Substitutions at the Interface of a Nanobody and a DUF6455 Domain-Containing Protein

The surface covered by the binder is built from helices. Much of it is greasy, with a few aromatic and aliphatic side chains close together, and small alanines and glycines leave shallow ground between them. Around this greasy area lie several acidic residues, an arginine and a histidine. The target is a DUF6455 domain-containing protein from Hyphomicrobiales, and the binder is a nanobody, which meets it mainly through its three variable loops. Both chains are numbered sequentially from the first residue shown.

Target sequence: MSLKGIFTRILRHGDLFEGMVCKLGLDDRMAGLPHAAEVHRRAANRCLSCSEGDACEEWLKGSGTPDEAPGYCRNHDMLMRLKKLEDATA

Starting binder sequence: QVQLAESGGGLVQPGGSLRLSCSASGGIYYIFYMGWYRQAPGKQRELVASIIDNGGYLTNYADSVKGRFTISRDNVEKRVYLEMNNLKPEDTAVYYCNARYAGIDYWGQGTQVTVSS

Co-folded model of the target and the binder:
């Protein structure tokens, strides 16, 4: 894979992770984490190994604010844990 | 929401140098992708350089600026820079800072760079 191809792939998967954070309404929760940049990089890296990128893109195109990440998402458990903290901090 | 502010543009002679700076602010927790685009009069906006932070910095350059321009970033200060060397008249354009979050592009107001003798 070319350097430009690697750049594009990494960018796409970072976009997908960010889209999921946004769609689940978790931006402020991510901002409150210690070392949020490292958490982001690790989560985006899990997406690089994911084979469900097309399904993820289609899920992100859906309207509304879903309560749960898709079951196939490599970041599902992390995102759901982060979402549960919303109730505890309110 | 990301707000971007550019600085560092100006008038230079061919062969000269400029350093553009862009500060980012807003409510997002981390800016993964930043870049510089430019638009000359009567032309479409084009990518100049982009940078992502993936545990190290990965960069991408337009062929027309490769070897002459260098993009860099400071994640602590939330800034991106464009070092422009060996400037040519064809580099004359309004330069726009860009950030991307969740597939959405955010833009600054632009800074004019003019390369003329």
């Amino acid at each position: 894979m070319s350097l430009k191809g690697i750049f594009t792939r990494i960018l796409r998967h970072g976009d997908l992770f960010e889209g999921m954070v946004c769609k689940l309404g978790l931006d402020d929760r991510m901002a409150g984490l210690p070392h949020a940049a490292e958490v982001h990089r690790r989560a985006a890296n899990r997406c690089l190994s994911c084979s469900e990128g097309d399904a993820c893109e289609e899920w992100l195109k859906g309207s509304g604010t879903p309560d749960e990440a898709p079951g196939y998402c490599r970041n599902h458990d992390m995102l759901m844990r982060l979402k549960k903290l919303e109730d505890a901090t309110a | 929401q990301v707000q971007l502010a550019e600085s560092g543009g100006g008038l230079v002679q061919p062969g000269g140098s400029l350093r553009l700076s862009c500060s980012a602010s807003g409510g997002i927790y981390y800016i993964f992708y930043m870049g510089w685009y430019r638009q000359a009069p009567g032309k479409q906006r084009e990518l100049v350089a982009s940078i992502i932070d993936n545990g190290g910095y990965l960069t991408n350059y337009a062929d027309s600026v490769k070897g002459r321009f260098t993009i860099s970033r400071d994640n602590v200060e939330k800034r991106v820079y464009l070092e422009m060397n060996n400037l040519k008249p064809e580099d004359t354009a309004v330069y726009y800072c860009n950030a991307r979050y969740a597939g959405i592009d955010y833009w600054g107001q632009g800074t004019q760079v003019t390369v003329s003798s």

In the starting design, the first loop of the binder placed Tyr29 and Tyr30 near the target's Ala37 and His40 and their neighbors, while Phe32 and Tyr33 lay against Phe7, Ile10 and Leu11. In the second loop, Ile52, Asn54 and Leu58 touched the same greasy strip, and Asp53 formed a salt bridge with the target's Arg41. In the third loop, Arg100 paired with Asp15, Tyr101 hydrogen-bonded to Asp27, and Ala102 met Glu18.

Structures and outcomes alike were computed, not measured: a structure prediction model judged how each sequence change affected the interface. Every trial was compared with the template, the best design up to that point. A variant replaced the template only if it was predicted to bind better; otherwise all its substitutions were dropped.

In the first trial, three changes were made to the binder: Y30G, Y33K and Y101R. The predicted outcome for binding was a large decline. In the template, Tyr30 lay against the target's Ala37 and His40, Tyr33 against Phe7 and Leu11, and Tyr101 against Glu18 and Asp27. The model gave no dependable placement for the variant, so its new contacts cannot be read. One likely problem was Lys33, which would bring a charge to the greasy pair Phe7 and Leu11, but the trial does not separate the three substitutions.

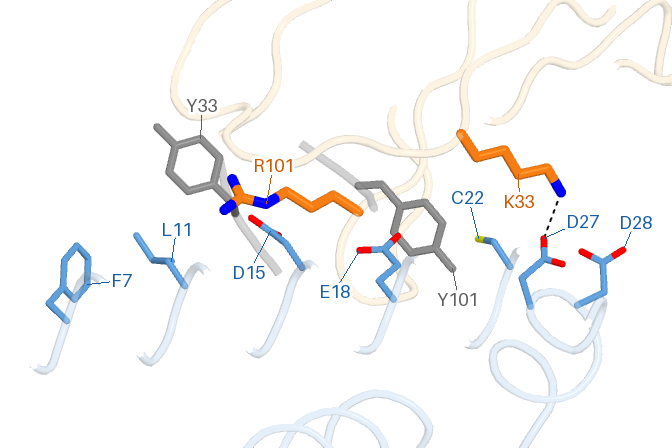
Y33K and Y101R, with the old side chains in gray, the new ones in orange and target residues in blue, including Phe7, Leu11, Glu18 and Asp27. In every panel, a dashed line is a polar contact in that particular model; the discussion ignores those that don't recur across predictions.

Following D53G, N54F and Y101I, the target was predicted to be bound much worse than by the template. Asp53 had formed a salt bridge with the target's Arg41, Asn54 had touched Ile10, and Tyr101 had hydrogen-bonded to Asp27. Again the variant had no reliable pose. Glycine has no side chain with which to answer the charge of Arg41, and this may have contributed, though the share of each substitution is unknown.

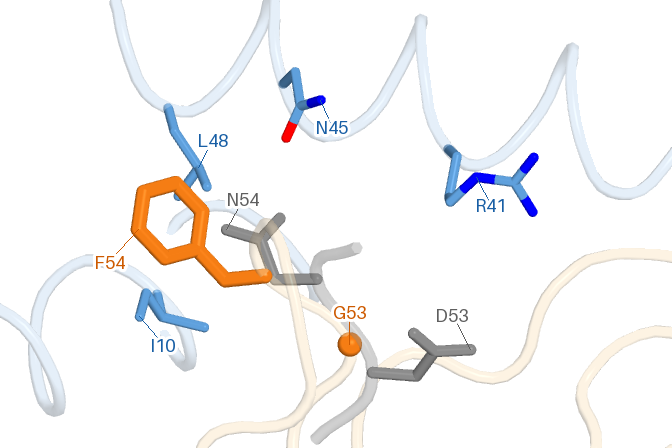
D53G and N54F, drawn with the target's Ile10, Arg41, Asn45 and Leu48.

The next trial combined Y33L, L58I and Y101R, and binding of this binder was predicted to be essentially untouched. The template therefore stayed as it was. Leu33 kept its contact with the target's Leu11 but lost Phe7, while Ile58 kept Phe7 and added Ile10. Arg101 exchanged the tyrosine's hydrogen bond to Asp27 for a salt bridge with the same residue. Elsewhere, Tyr29 gained a hydrogen bond to His40 and Phe32 lost its contact there. The likeliest reading is that gains and losses roughly balanced, with the opposite charges of Arg101 and Asp27 among the gains.

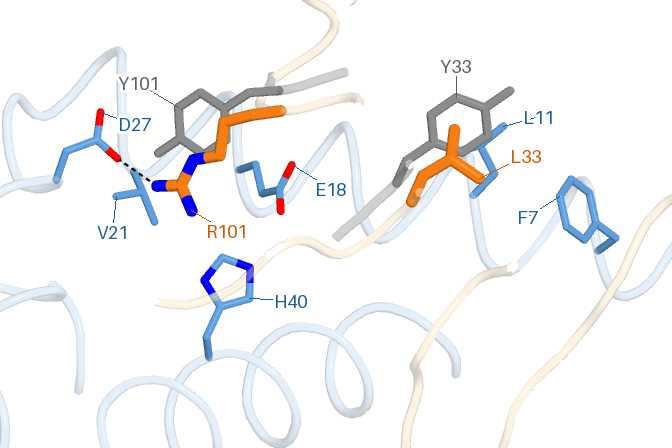
Y33L and Y101R, drawn with target residues including Phe7, Leu11, Asp27 and His40.

With G27R and R100E, the binder was expected to bind the target far less avidly. Gly27 had no steady contact with the target, whereas Arg100 formed a salt bridge with Asp15. The variant's pose was not dependable. A glutamate at position 100 would set a negative charge facing the negative Asp15, and this repulsion probably hurt, although G27R was not tested apart from it.

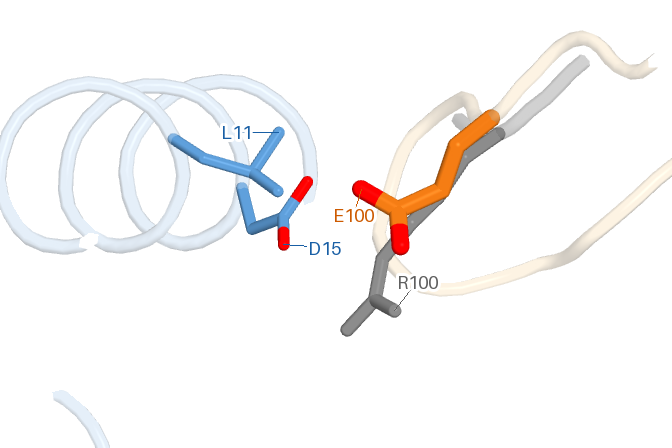
R100E, drawn with the target's Leu11 and Asp15.

The variant carrying S50F, L58H and Y101N was set against the template, and its computed binding was found to be inferior. Ser50 had only grazed the target's Phe7, Leu58 had rested on that same ring, and Tyr101 had reached Glu18 and Asp27. No trustworthy pose was available for the new side chains. Histidine is more polar than leucine and so probably a poorer partner for Phe7, but the trial cannot assign the loss to it alone.

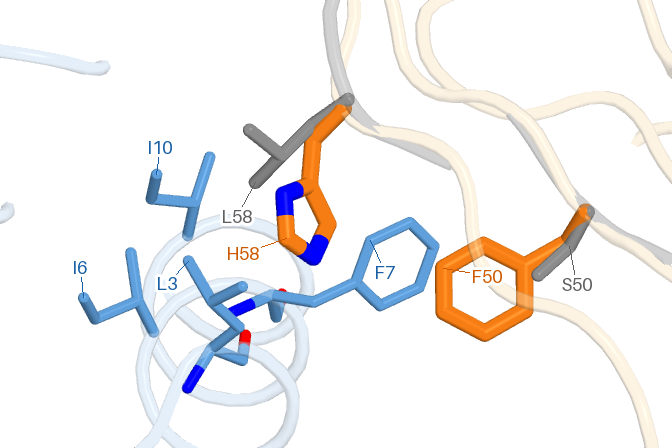
S50F and L58H, with the variant laid onto the earlier design's pose beside the target's Leu3, Ile6, Phe7 and Ile10.

A102S was computed against the template, with a negative predicted outcome for binding. This was a single substitution, so the decline belongs to it. Ser102 kept the backbone hydrogen bond to the target's Glu18 and added a hydrogen bond to Asp27, but the alanine's close contact with Glu18 was gone. Away from the site, the binder's Lys66 came near the target's Lys4, two like charges. On balance, these contacts do not clearly explain the result; an added hydrogen bond was evidently not enough.

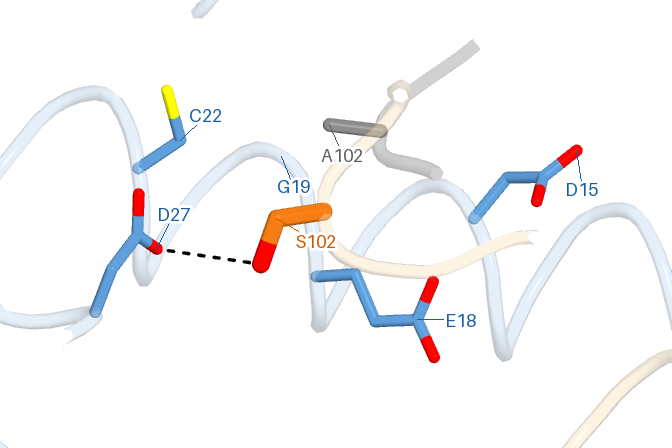
A102S, drawn with target residues including Asp15, Glu18 and Asp27.

Three changes were then made to the binder: Y29A, Y33W and I52W. The outcome for binding was predicted to be a large decline. Tyr29 had covered the target's Met30, Ala31, Ala36 and His40; Tyr33 had touched Phe7 and Leu11; and Ile52 had touched Phe7 and Ile10. The variant's contacts could not be modelled with confidence. Alanine is too small to replace the broad cover of Tyr29, which may be part of the reason, but the two tryptophans could equally have been at fault.

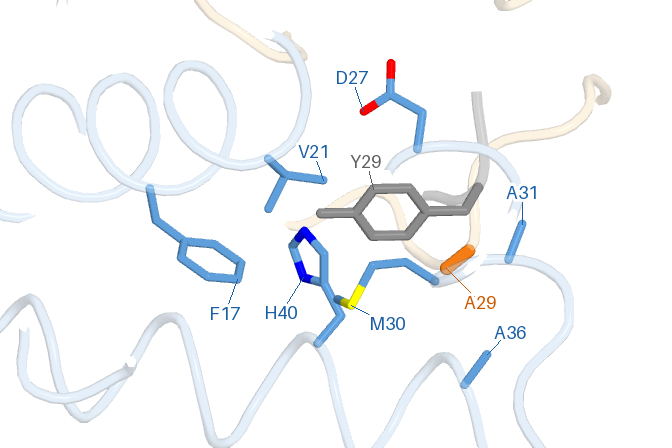
Y29A, drawn with target residues including Met30, Ala31, Ala36 and His40.

Following Y29F, Y33L and N54F, the target was predicted to be bound worse than by the template. Phe29 touched Ala36 and Ala37 but gave up Met30, Ala31 and His40. Leu33 kept only Leu11, while Phe54 held Ile10 and added Leu48. Phe32 gained Ala44, and the unchanged Tyr101 lost its hydrogen bond to the target's Asp27. The lost polar and greasy contacts may have outweighed the gains, but no single substitution can be blamed.

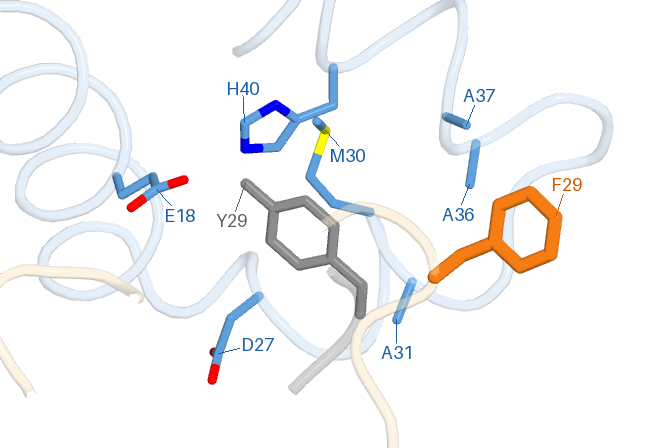
Y29F, drawn with target residues including Met30, Ala31, Ala36, Ala37 and His40.

Y29F, Y30R and D53I were introduced together, and binding was predicted to be badly compromised. The two tyrosines had shared the ground around the target's Ala36, Ala37 and His40, and Asp53 had paired with Arg41. No dependable pose emerged. Isoleucine carries no charge and could not have kept the salt bridge with Arg41, a plausible part of the loss that this trial does not isolate.

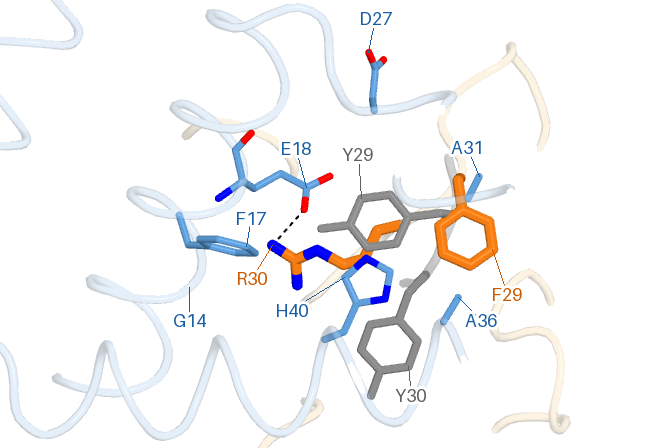
Y29F and Y30R, drawn with target residues including Asp27, Ala31, Ala36 and His40.

With Y30D and F32L, the binder was expected to bind the target less avidly. Asp30 did well on paper: it stayed against Ala37 and His40, hydrogen-bonded to His40 and formed a salt bridge with Arg41. Leu32, however, reached only His40, where the phenylalanine had also covered Ile10, Leu11 and Gly14. Two backbone hydrogen bonds appeared, from the binder's Asn54 to Asn45 and from its Gly103 to Asp15. The loss of greasy contact at position 32 is the likelier cause, though the two substitutions were not separated.

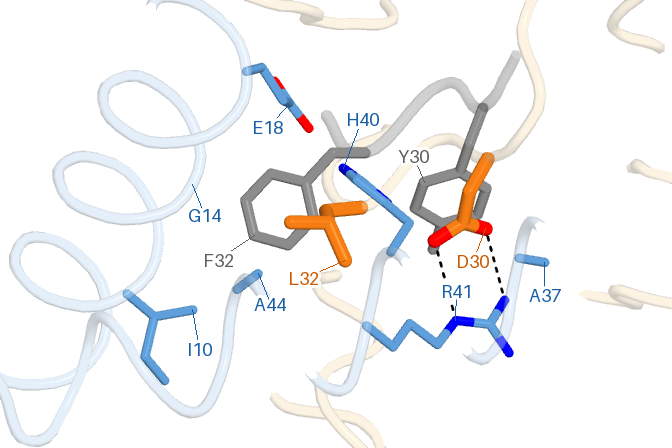
Y30D and F32L, drawn with target residues including Ile10, Gly14, Ala37, His40 and Arg41.

The variant with I52M and G103H was set against the template, and its predicted binding was inferior. Met52 kept the target's Phe7 and Ile10 and added Leu11. His103, where glycine had made only slight contact, lay against Asp15 and hydrogen-bonded to its backbone. The one listed loss was the contact between the binder's Phe32 and His40. The contacts therefore do not account for the decline, and neither substitution can be singled out.

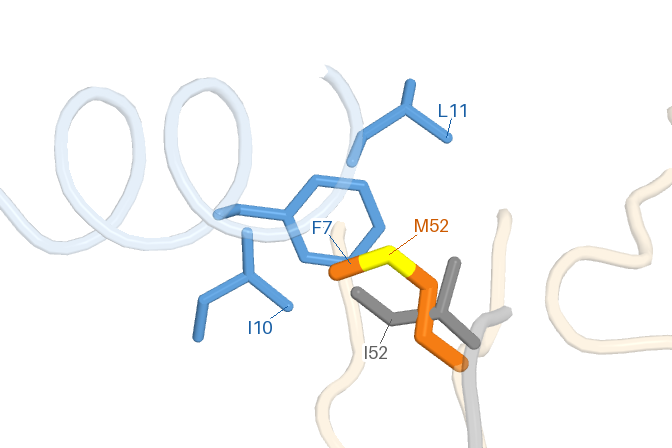
I52M, drawn with the target's Phe7, Ile10 and Leu11.

F32L, N54F and L58W were computed together against the template, and the predicted outcome was positive for binding. All three were carried forward into a new template. Phe54 now reached Ile10, His13, Gly14, Phe17, His40, Ala44, Cys47 and Leu48, where asparagine had touched Ile10 alone. Trp58 covered Ile6, Phe7 and Ile10, and Leu32 lay against Leu11, Gly14 and Asp15 with a backbone hydrogen bond to Glu18. The salt bridge between the binder's Asp53 and Arg41 was lost. Large aromatic side chains on a greasy surface probably more than repaid that loss, but the credit belongs to the set.

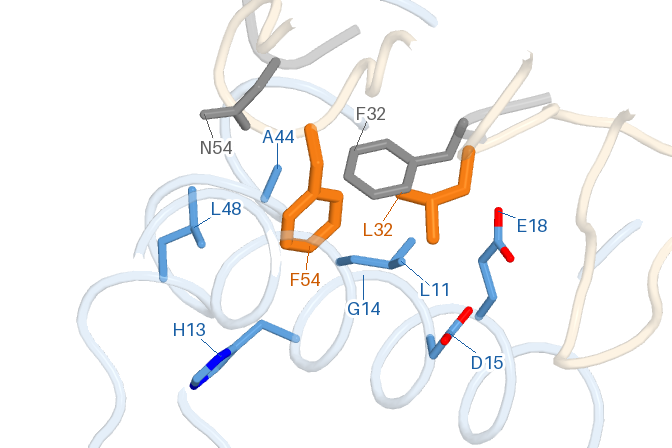
F32L and N54F, drawn with target residues including Leu11, Gly14, Glu18, Ala44 and Leu48.

One change was made to this binder: I31L. The predicted outcome for binding was a decline. Ile31 had only brushed the target's Glu18, and Leu31 made no steady contact. Because the two side chains are equally greasy and similar in size, and so little contact was at stake, the interface offers no clear explanation.

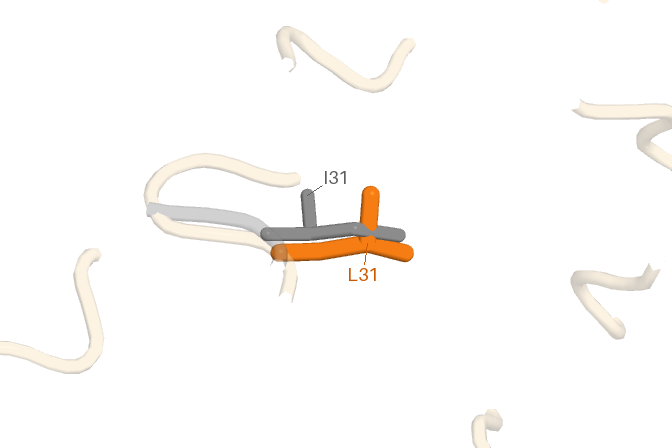
I31L, a position with no target residue close enough to be drawn.

Following Y30W and L32Y, the target was predicted to be bound worse than by the template. Trp30 touched Ala37 and His40 and hydrogen-bonded to His40, whereas Tyr30 had touched Glu18 and His40. Tyr32 kept the leucine's contacts and added hydrogen bonds to Asp15 and to the backbone of Leu11. Yet Tyr33 lost the target's Phe7, and Tyr29 lost Val21 while gaining Phe17 and a hydrogen bond to His40. The variant gained more contacts than it lost, so the contacts listed do not explain the decline.

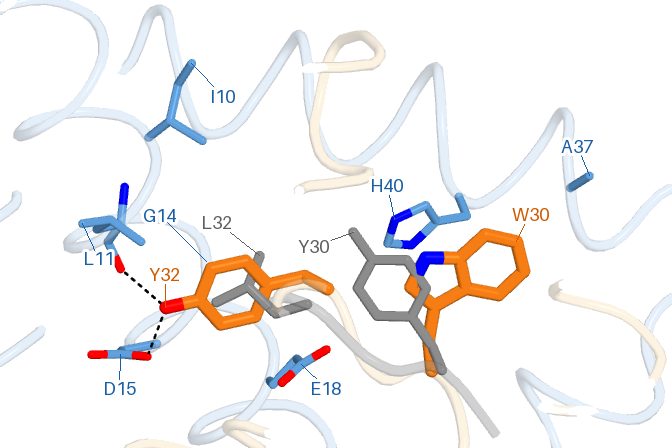
Y30W and L32Y, drawn with target residues including Leu11, Asp15, Ala37 and His40.

Y33L was next made alone, and binding of the binder to the target was predicted to be improved. Leu33 was carried forward. It touched the same two target residues as the tyrosine had, Phe7 and Leu11, and the only listed loss was Tyr29's contact with Val21. Since the partners did not change, the gain may reflect the better match of a wholly greasy side chain to greasy neighbors.

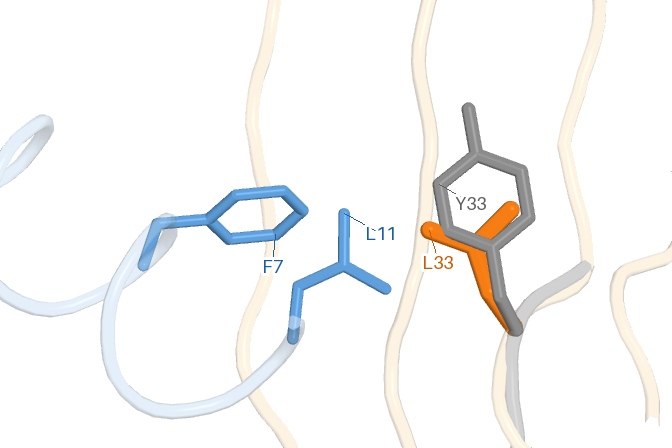
Y33L, drawn with the target's Phe7 and Leu11.

With Y30F and Y101R, the binder was expected to bind the target more avidly, and both substitutions entered the template. Tyr30 had touched only His40; Phe30 covered Ala31, Ala36, Ala37 and His40. Tyr101 had touched Glu18, while Arg101 formed a salt bridge with Asp27. Tyr29 lost Met30 and His40, and Arg100 lost some contact with Asp15. A greasy ring over alanines and a positive charge beside an aspartate are both sensible pairings, but the trial does not divide the gain between them.

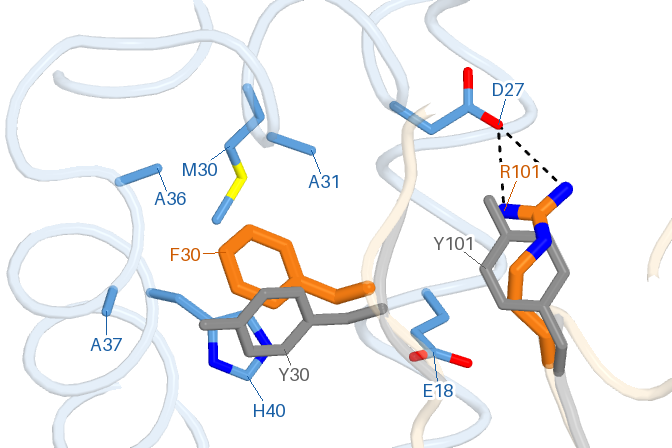
Y30F and Y101R, drawn with target residues including Asp27, Ala31, Ala36, Ala37 and His40.

The variant with F54L and G103H was set against the new template, and its predicted binding was inferior. Leu54 kept Ile10, Ala44 and Leu48 and added Asn45, but lost His13, Gly14, Phe17 and Cys47. His103 again hydrogen-bonded to the backbone of Asp15. Phe30 lost Ala31 and Ala36, and Leu32 lost its backbone hydrogen bond to Glu18. Leucine is smaller than phenylalanine and probably filled the greasy pocket less well, though G103H may have added to the decline.

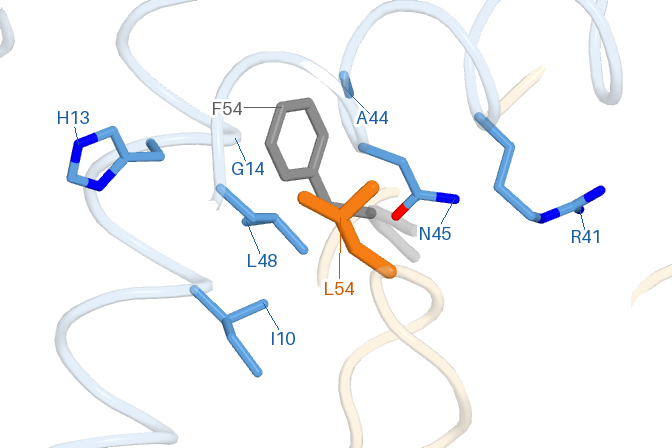
F54L, drawn with target residues including Ile10, His13, Gly14, Ala44 and Leu48.

F54Y and W58F were computed against the template, with a strongly negative predicted outcome for binding. Phe58 touched the same residues as the tryptophan: Ile6, Phe7 and Ile10. Tyr54 kept Ile10 and Leu48 and hydrogen-bonded to Asn45, but lost His13, Gly14, Phe17, Ala44 and Cys47. The tyrosine's polar hydroxyl probably suited this greasy pocket poorly. The smaller ring at position 58 may also have mattered.

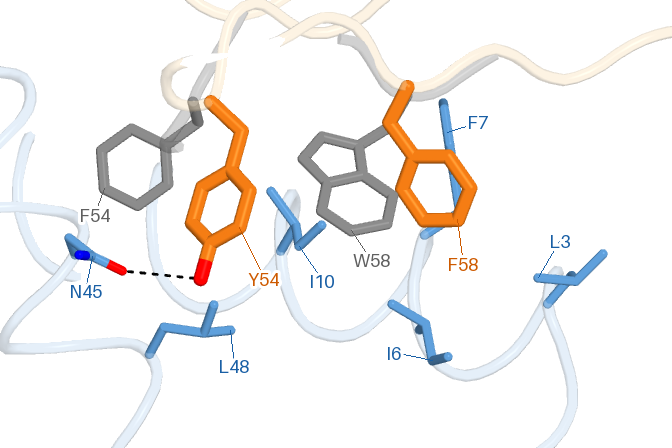
F54Y and W58F, with the old binder laid onto the new pose beside target residues including Phe7, Ile10, Asn45 and Leu48.

Two changes were made to the binder: G55N and T59Y. The predicted outcome for binding was a large decline. Gly55 had lain lightly along Arg41, Ala44, Asn45 and Leu48, and Asn55 kept only a slight contact with Asn45. Tyr59, like the threonine, merely grazed Phe7. Phe30 lost Ala31 and Ala36, and Leu32 lost Asp15, while Tyr29 gained Met30, Ala36 and a hydrogen bond to His40. The added bulk at position 55 or 59 may have disturbed a close fit, but the two were not tested apart.

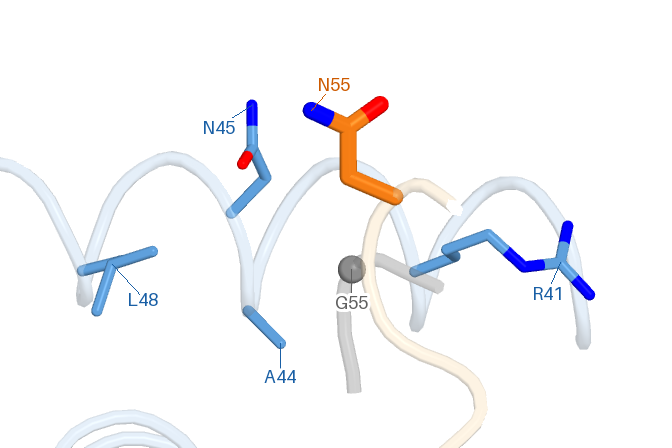
G55N, drawn with the target's Arg41, Ala44, Asn45 and Leu48.

The best design overall was therefore the template that entered this last comparison. It carried Y30F, F32L, Y33L, N54F, L58W and Y101R, and was predicted to bind far better than the starting design.

Final binder sequence: QVQLAESGGGLVQPGGSLRLSCSASGGIYFILLMGWYRQAPGKQRELVASIIDFGGYWTNYADSVKGRFTISRDNVEKRVYLEMNNLKPEDTAVYYCNARRAGIDYWGQGTQVTVSS

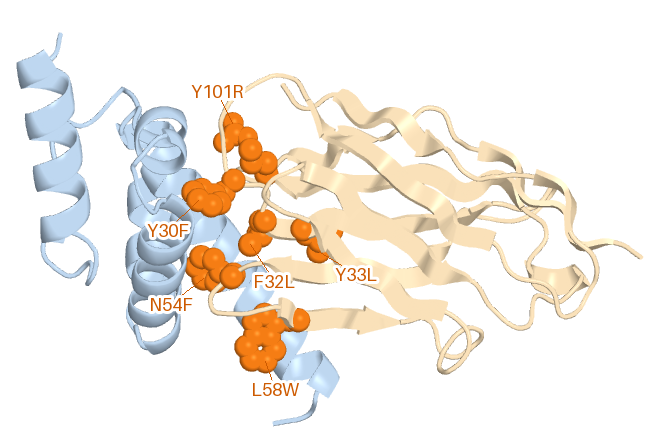
The whole final complex, with the target in pale blue, the binder in pale orange and the side chains that differ from the start as orange spheres.

The predictions favor a binder that lays greasy side chains on the helices and keeps positive charge for the acidic edge. Position 54 carried much of the modelled interface. Phenylalanine there filled the pocket formed by Ile10, His13, Gly14, Phe17, Ala44, Cys47 and Leu48, and leucine and tyrosine both appeared in declines, each alongside another change. Phenylalanine itself had failed in earlier combinations, so its value seems to depend on its surroundings. Position 58 favored a large greasy side chain, with tryptophan in the best design, against Ile6, Phe7 and Ile10.

In the first loop, leucine at position 33 had the clearest support, since it helped when changed alone. Phenylalanine at 30 and leucine at 32 belonged to improved sets, but leucine at 32 had also appeared in a decline. Isoleucine at 52 remained against Phe7, Ile10 and Leu11, and both replacements tried there came in weaker combinations.

In the third loop, arginine at 100 suited Asp15, and arginine at 101 could pair with Asp27, although its trials ranged from a large decline to an improvement. Alanine at 102 is best left alone, because serine weakened predicted binding by itself, as did leucine at 31. The predictions advise against an acid facing Asp15 and a charge facing Phe7 and Leu11, and urge caution about added bulk at glycines 55 and 103. They also warn against counting contacts: several variants gained hydrogen bonds and were still predicted to bind less well.